A binder for this mobilization protein from Bradyrhizobium has to satisfy two kinds of chemistry on one helical surface. Leucine, methionine and aromatic side chains offer places to bury hydrophobic groups, but they lie among lysines, arginines and acidic residues that need either water or a polar partner.

The target sequence was: MSDISAARSDTDELARRRSLAAARQSRETERGALLQKLIQTENKALELRDWVARQETKEQDGLSPEMRRLIVWAKELLCDMERFLLPAELSELLEARDLFPETDELADPLGDPPPLRPWGR

The starting design, a 63-residue minibinder, was: SEEERKQRAFVAALRRAAERAGDDERAVKRALRDVYVDSDVSNISFSPAAPRRVLEEWRRRRQ

The two are predicted to dock like this:
Amino acid sequence: MSDISAARSDTDELARRRSLAAARQSRETERGALLQKLIQTENKALELRDWVARQETKEQDGLSPEMRRLIVWAKELLCDMERFLLPAELSELLEARDLFPETDELADPLGDPPPLRPWGR
Amino acid sequence: SEEERKQRAFVAALRRAAERAGDDERAVKRALRDVYVDSDVSNISFSPAAPRRVLEEWRRRRQ
């Protein structure tokens, strides 16, 4: 009786710790994906800003109507990217996803549990 | 092409997210932002321009 109860208690605790470890891994993956997206968006915005700035140093009377429309469209894209990158928007995004909480409720004081195996231990 | 398929899937995901978010514009904006953040179409769409265009569609339907 007590041996069976102790084995189930140990199994339940390992399952709980593995669930926490899985949640930590998922959060770490999401942290990385989000950061990569932010860096990619910022790099594109910088490239686009530089391109637009170069077009604006050109004599405007020499530009074709198609080029003028392209520059207007490019400025709209740049504005969209810069709006996404606003610090207030990024702070709200981070808070909404709860990726960097002040208190880490997923932490395990015992570290990582043994990985899942055919015998489940 | 594969990029055209990705772009169509991205726009479809934006539209579904706007429909699921309901009638609150702030909730719709957040949902569209999340689709962009989770997407892999950064080179095709010059994101986040597509979220803005889907938001404009949503607004027209509410008028």
């Amino acid at each position: 009786m007590s041996d069976i109860s102790a084995a189930r208690s140990d199994t339940d605790e390992l399952a709980r710790r593995r669930s926490l470890a899985a949640a930590r891994q998922s959060r770490e993956t999401e942290r990385g994906a989000l950061l990569q997206k932010l860096i990619q968006t910022e790099n594109k915005a910088l490239e686009l800003r530089d391109w637009v700035a170069r077009q604006e140093t050109k004599e405007q009377d020499g530009l074709s109507p198609e080029m003028r429309r392209l520059i207007v469209w490019a400025k709209e894209l740049l504005c969209d990217m810069e709006r996404f990158l606003l610090p207030a928007e990024l702070s709200e995004l981070l808070e909404a996803r709860d990726l960097f909480p002040e208190t880490d409720e997923l932490a395990d004081p015992l570290g990582d549990p043994p990985p899942l195996r055919p015998w489940g231990r | 092409s594969e990029e055209e398929r990705k772009q169509r899937a991205f726009v479809a995901a934006l539209r579904r997210a706007a429909e699921r978010a309901g009638d609150d514009e702030r909730a719709v904006k957040r949902a569209l932002r999340d689709v962009y953040v989770d997407s892999d179409v950064s080179n095709i769409s010059f994101s986040p321009a597509a979220p803005r265009r889907v938001l404009e569609e949503w607004r027209r339907r509410r008028q």

The binder met the target through its second and third helices and the loop between them. All structures here were computed, and each mutation's effect came from comparing predicted interfaces, with nothing measured.

The first design carried R30N, in the binder's second helix, where arginine formed a salt bridge with the target's E92. Introducing it gave a decline in predicted binding relative to the start. No reliable pose emerged, so I can only suggest that the short, neutral asparagine struggled to reach the glutamate.

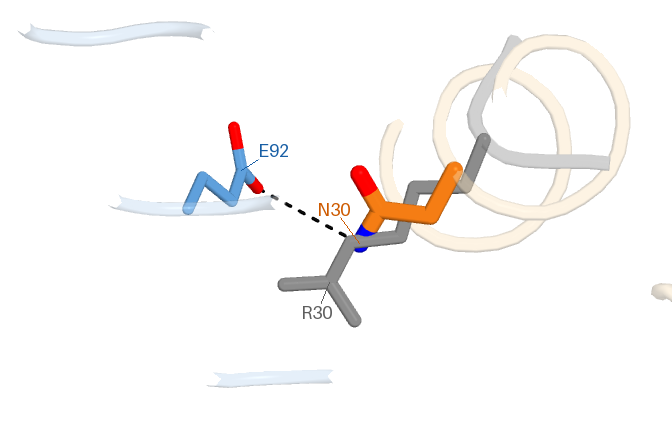
R30N beside the target's E92, with the old side chain in gray, the new one in orange and target residues in blue. Throughout, dashed lines are the polar contacts of just the one model drawn; the text counts only contacts that most of the models share.

P48F changed a proline in the third helix that rested against the target's D80, M81 and F84. Following this mutation, the target was predicted to be bound far better than by the starting design. Phenylalanine kept all three contacts and reached the target's T41 and L77 too, probably filling hydrophobic space that proline had left open. The binder's R30 also gained packing against E92, while its R52 lost packing against D80. P48F was carried forward.

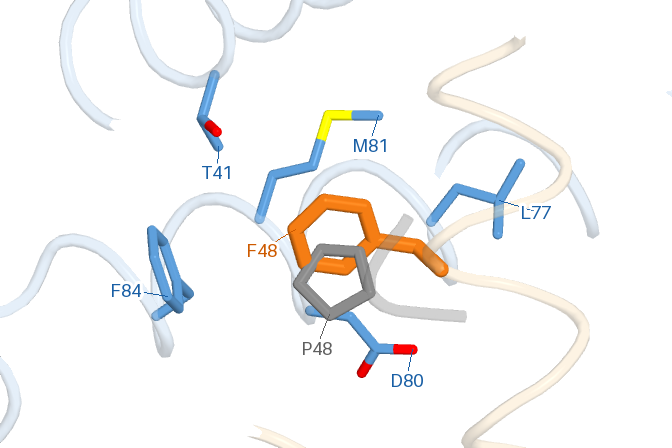
P48F with the target's T41, L77, D80, M81 and F84.

V37L enlarged a second-helix valine that sat against the target's F84, L93 and R97. The model expected binding to fall below that of the best design so far. Leucine kept those neighbors and added the target's L34, so the contacts alone do not explain the decline. Perhaps the space was already comfortably filled.

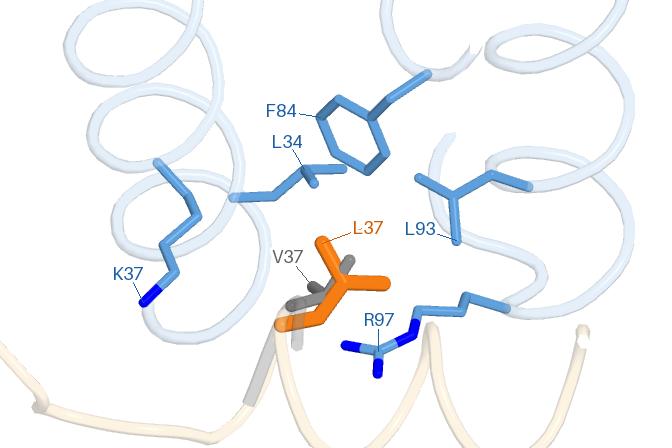
V37L with the target's L34, K37, F84, L93 and R97.

F48L replaced the new phenylalanine, which touched the target's T41, L77, D80, M81 and F84. The predicted outlook for binding was strongly negative. Leucine held on to M81 alone, suggesting that hydrophobicity was insufficient without the reach and broad face of the ring.

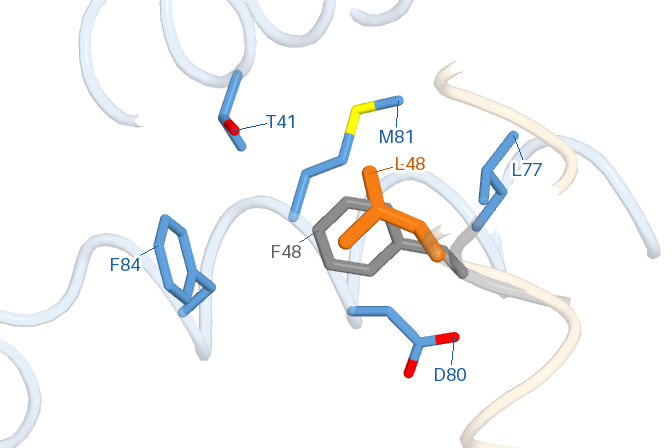
F48L with the target's T41, L77, D80, M81 and F84.

S39E lay in the binder's loop, where serine made two hydrogen bonds to the target's K37, one involving backbone. Once it was in place, the modelled binder held the target much more loosely. Only the backbone bond remained, and no salt bridge formed with the lysine. The binder's R33 lost a hydrogen bond to the backbone of the target's E89, although its A49 and R52 gained packing on the target's W73 and E76. Glutamate was probably too long to bond where serine had.

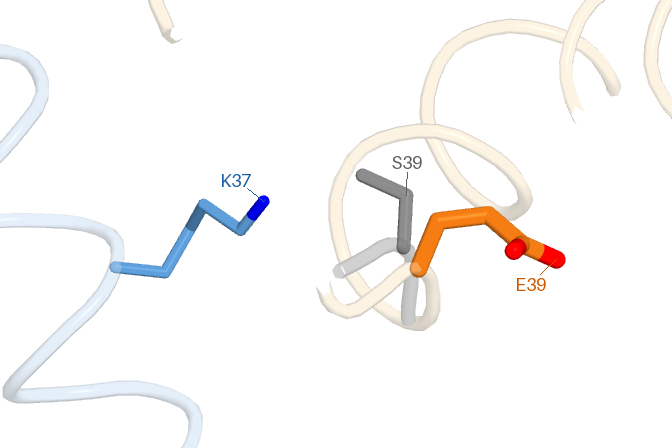
S39E with the target's K37.

D34P replaced a second-helix aspartate that was salt-bridged to the target's R97. This binder was predicted to be weaker than the best design so far. Proline only grazed R97, and the binder's R30 stopped packing on the target's E92. Besides removing the charge, proline lacks the amide hydrogen a helix uses, so it may have disturbed the backbone.

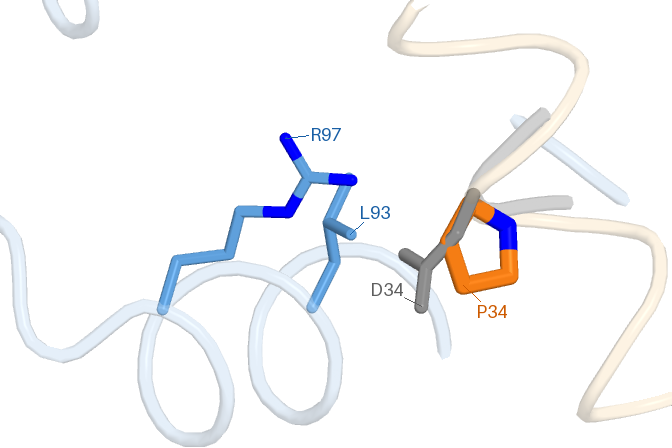
D34P with the target's L93 and R97.

S39Y put a tyrosine in place of the loop serine and its two bonds to the target's K37. Introducing it lowered predicted binding. Again only the backbone bond survived. Tyrosine has a hydroxyl too, but presumably carried it too far from the main chain to substitute.

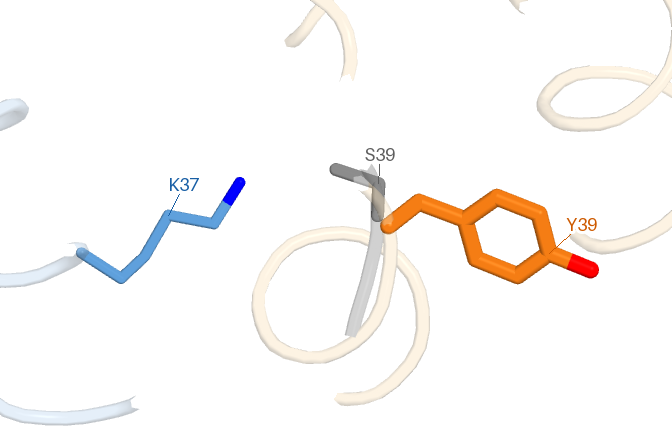
S39Y with the target's K37.

R30H changed the arginine that now both packed against and paired with the target's E92. Following it, the target was predicted to be bound far worse than by the best design so far. Histidine found no consistent partner, and the binder's R33 also lost its salt bridge to E92. Giving up both links to that glutamate may explain the size of the drop.

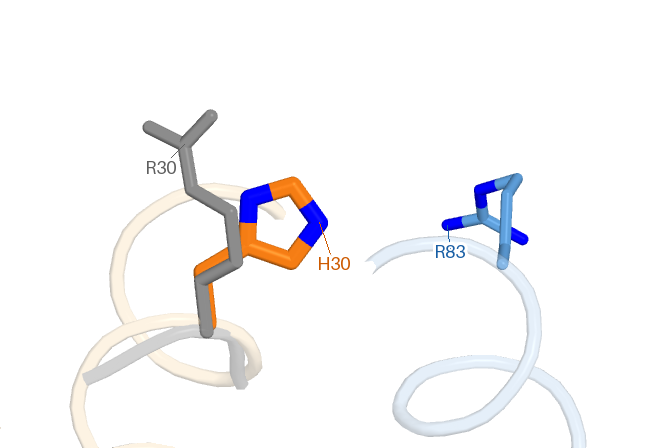
R30H with the target's R83, the old binder laid onto the new pose.

D38Q neutralized the other second-helix aspartate paired with the target's R97. Here the model expected binding to fall sharply. Glutamine lay against R97 but could not supply a countercharge, which was the likely cost. The binder's R33 and Y36 also lost backbone hydrogen bonds with the target's E89 and K37, respectively, though its R52 gained a salt bridge to the target's E76.

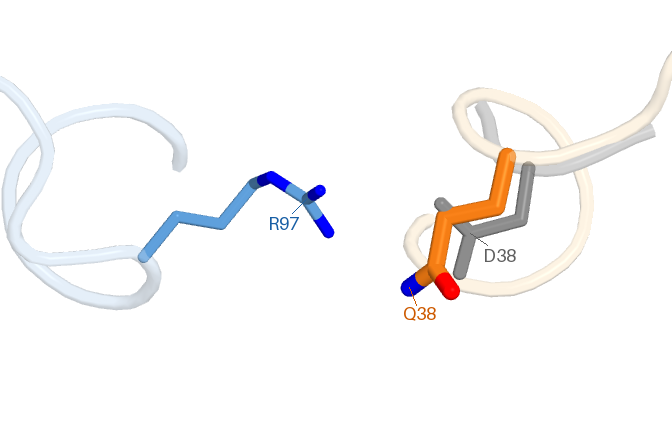
D38Q with the target's R97.

A49S added a hydroxyl to a third-helix alanine that brushed the target's W73 and L77. The predicted outlook for binding was much poorer, and the model could not place the binder with confidence. A polar group may be unwelcome beside those hydrophobic residues, and serine is a weaker helix former, but both explanations are guesses without a pose.

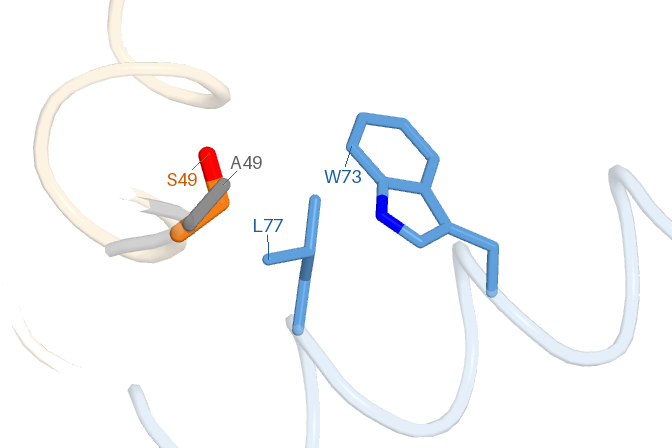
A49S with the target's W73 and L77, the variant laid onto the earlier design's pose.

S45V, one helical turn earlier, replaced a serine in similarly light contact with the target's W73 and L77. With it, the binder was predicted to hold the target more tightly. Valine itself only skimmed the target's K44, W73, L77 and M81, but the binder's A49 now packed on W73. A nonpolar side chain probably suited these surroundings and helped the helix settle. S45V joined P48F in the best design so far.

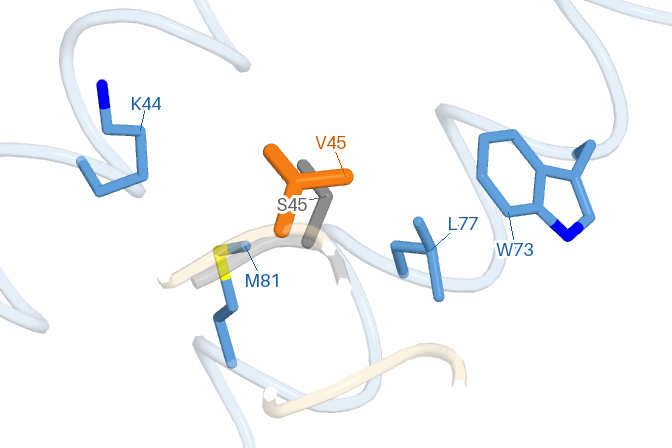
S45V with the target's K44, W73, L77 and M81.

F48L was then tested alongside V45, in a design whose phenylalanine touched the target's T41, D80, M81 and F84. This binder was predicted to be far weaker than the best design so far. Leucine again retained only M81, and the binder's Y36 lost its backbone bond to the target's K37. The nearby valine evidently could not cover for the missing ring.

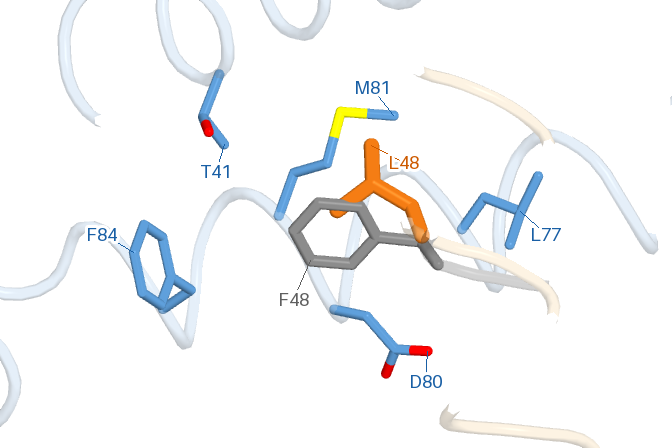
F48L in the V45 design, with the target's T41, L77, D80, M81 and F84.

S39Y was also repeated on this background, where serine still bonded twice to the target's K37. Introducing it brought a decline in predicted binding. Tyrosine kept just the backbone bond, consistent with a need for serine's short reach.

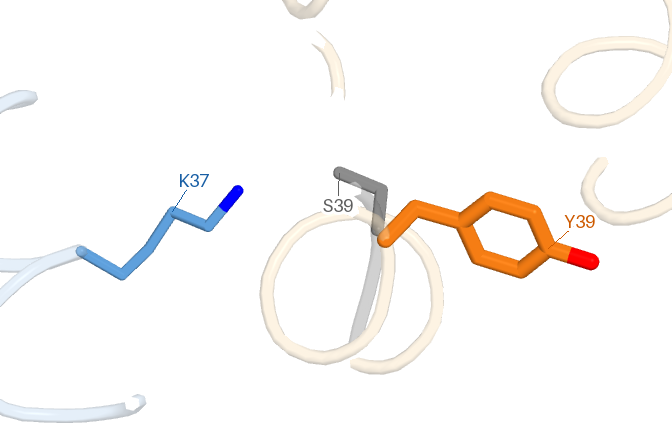
S39Y in the V45 design, with the target's K37.

V37L returned too, with the valine still against the target's F84, L93 and R97. Following it, the target was predicted to be bound far worse. Leucine again added the target's L34, and the binder's V45 and F48 gained packing, but its R33 lost the salt bridge to the target's E89 and its Y36 lost the backbone bond to K37. The extra bulk may have shifted the helix at the expense of those polar contacts.

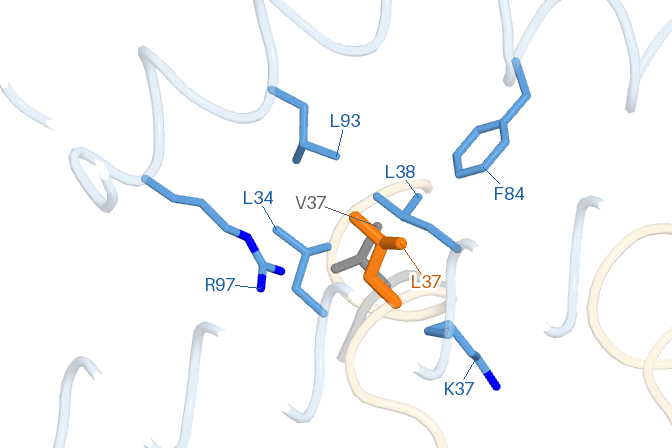
V37L in the V45 design, with the target's L34, K37, L38, F84, L93 and R97.

R30H was next applied to the V45 design, in which the arginine was salt-bridged to the target's E92. The model expected binding to hold about level. This time histidine hydrogen-bonded to E92, and the binder's R33 kept its bridge. Keeping that glutamate engaged may matter more than which residue does it, although the contacts do not show why histidine managed it only here. The best design so far kept its arginine.

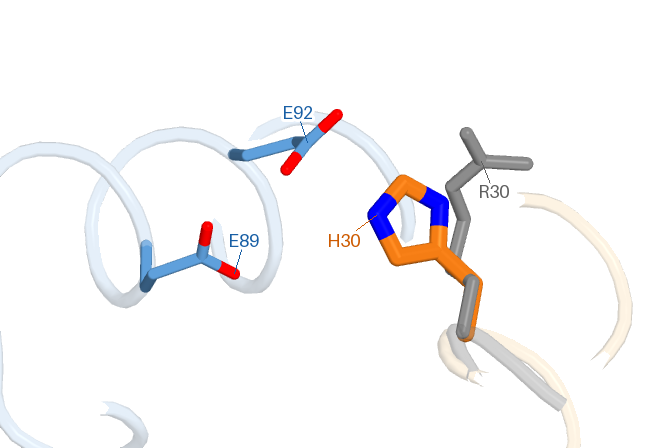
R30H in the V45 design, with the target's E89 and E92.

Y36N removed a second-helix tyrosine that packed on the target's K37 and F84, hydrogen-bonded to its T41 and made a backbone bond with K37. The predicted outlook for binding was strongly negative, with no dependable pose to inspect. Asparagine was probably too small to provide both the ring's packing and the distant hydrogen bond.

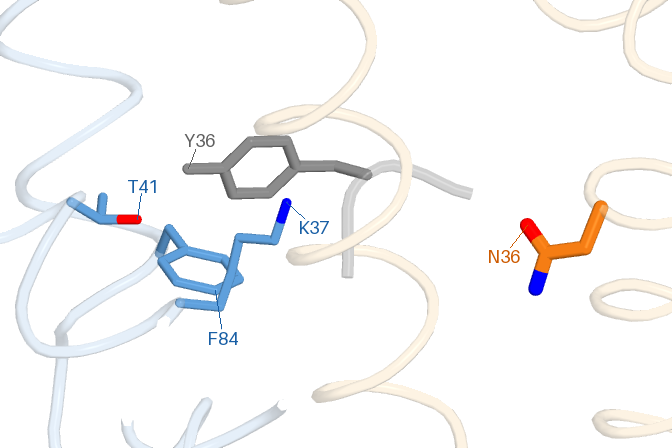
Y36N with the target's K37, T41 and F84, the variant laid onto the earlier design's pose.

I44N changed a third-helix isoleucine lying against the target's Q40 and K44. Once it was made, the modelled binder held the target far more loosely. Asparagine scarcely met K44, and the binder's Y36, V37 and F48 lost contacts with the target's K37, L93 and T41, respectively. The binder's N43 and F46 gained packing on the target's Q40 and W73, which suggests a shifted interface. Polar residues have hydrocarbon stems, and isoleucine was probably well suited to covering them.

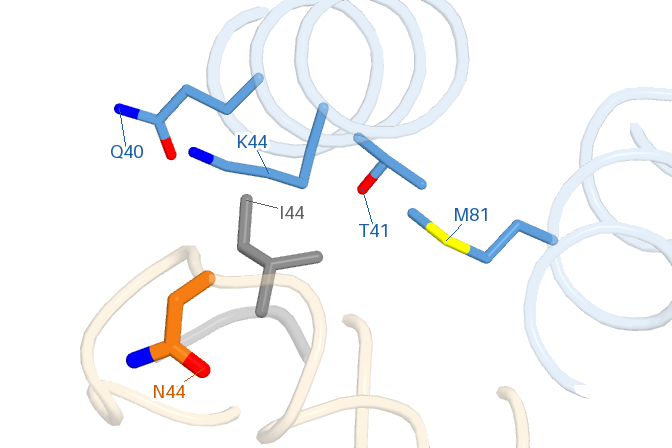
I44N with the target's Q40, T41, K44 and M81.

R33H replaced a second-helix arginine that packed on the target's F84 and L93 while forming salt bridges with E89 and E92. This binder was predicted to be weaker than the best design so far. Histidine kept only the F84 contact, presumably lacking both the length and the dependable positive charge needed for the rest.

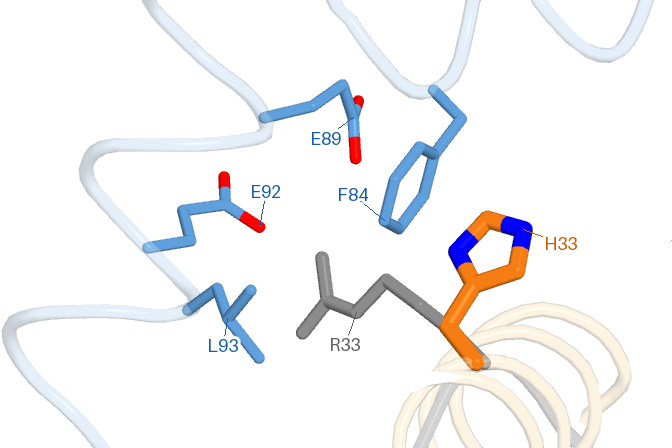
R33H with the target's F84, E89, E92 and L93.

S39N offered a fairly small polar substitute for the serine doubly bonded to the target's K37. Introducing it reduced predicted binding. Asparagine kept only the backbone bond, and the binder's Y36 lost its own to K37, although its V45 and F48 gained packing on the target's K44 and L77. Even this modest lengthening seems to have spoiled the geometry.

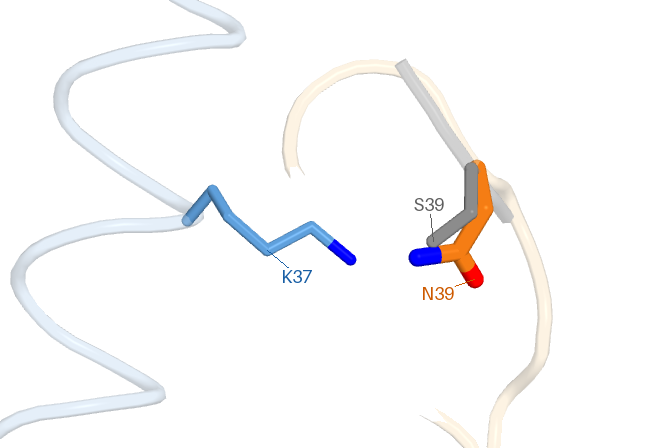
S39N with the target's K37.

The best design overall combined P48F and S45V. It was predicted to bind far better than the start, with a confidently modelled interface.

Its sequence was: SEEERKQRAFVAALRRAAERAGDDERAVKRALRDVYVDSDVSNIVFSFAAPRRVLEEWRRRRQ

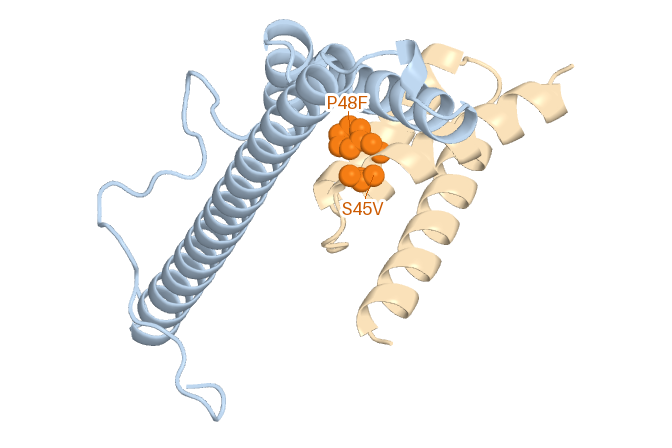
The whole final complex, with the target pale blue, the binder pale orange and the side chains that differ from the start as orange spheres.

The predictions favor a binder that covers the target's hydrophobic surface with carefully sized side chains. That means a large aromatic at binder position 48 against the target's M81 and F84, tyrosine at 36 reaching to T41, and a compact valine at 37 against F84 and L93. Along the third helix they favor nonpolar residues, with isoleucine at 44 over the target's Q40 and K44, and valine at 45 and alanine at 49 facing W73 and L77.

Around that core, they favor aspartates at binder positions 34 and 38 for the target's R97, arginine at 33 for its E89 and E92, and serine at 39 for its K37. Position 30 needs a partner for E92, with arginine more dependable than histidine. The changes to avoid are shrinking the aromatics, enlarging 37 or 39, making the nonpolar face of the third helix polar, and removing the charges at 33, 34 and 38.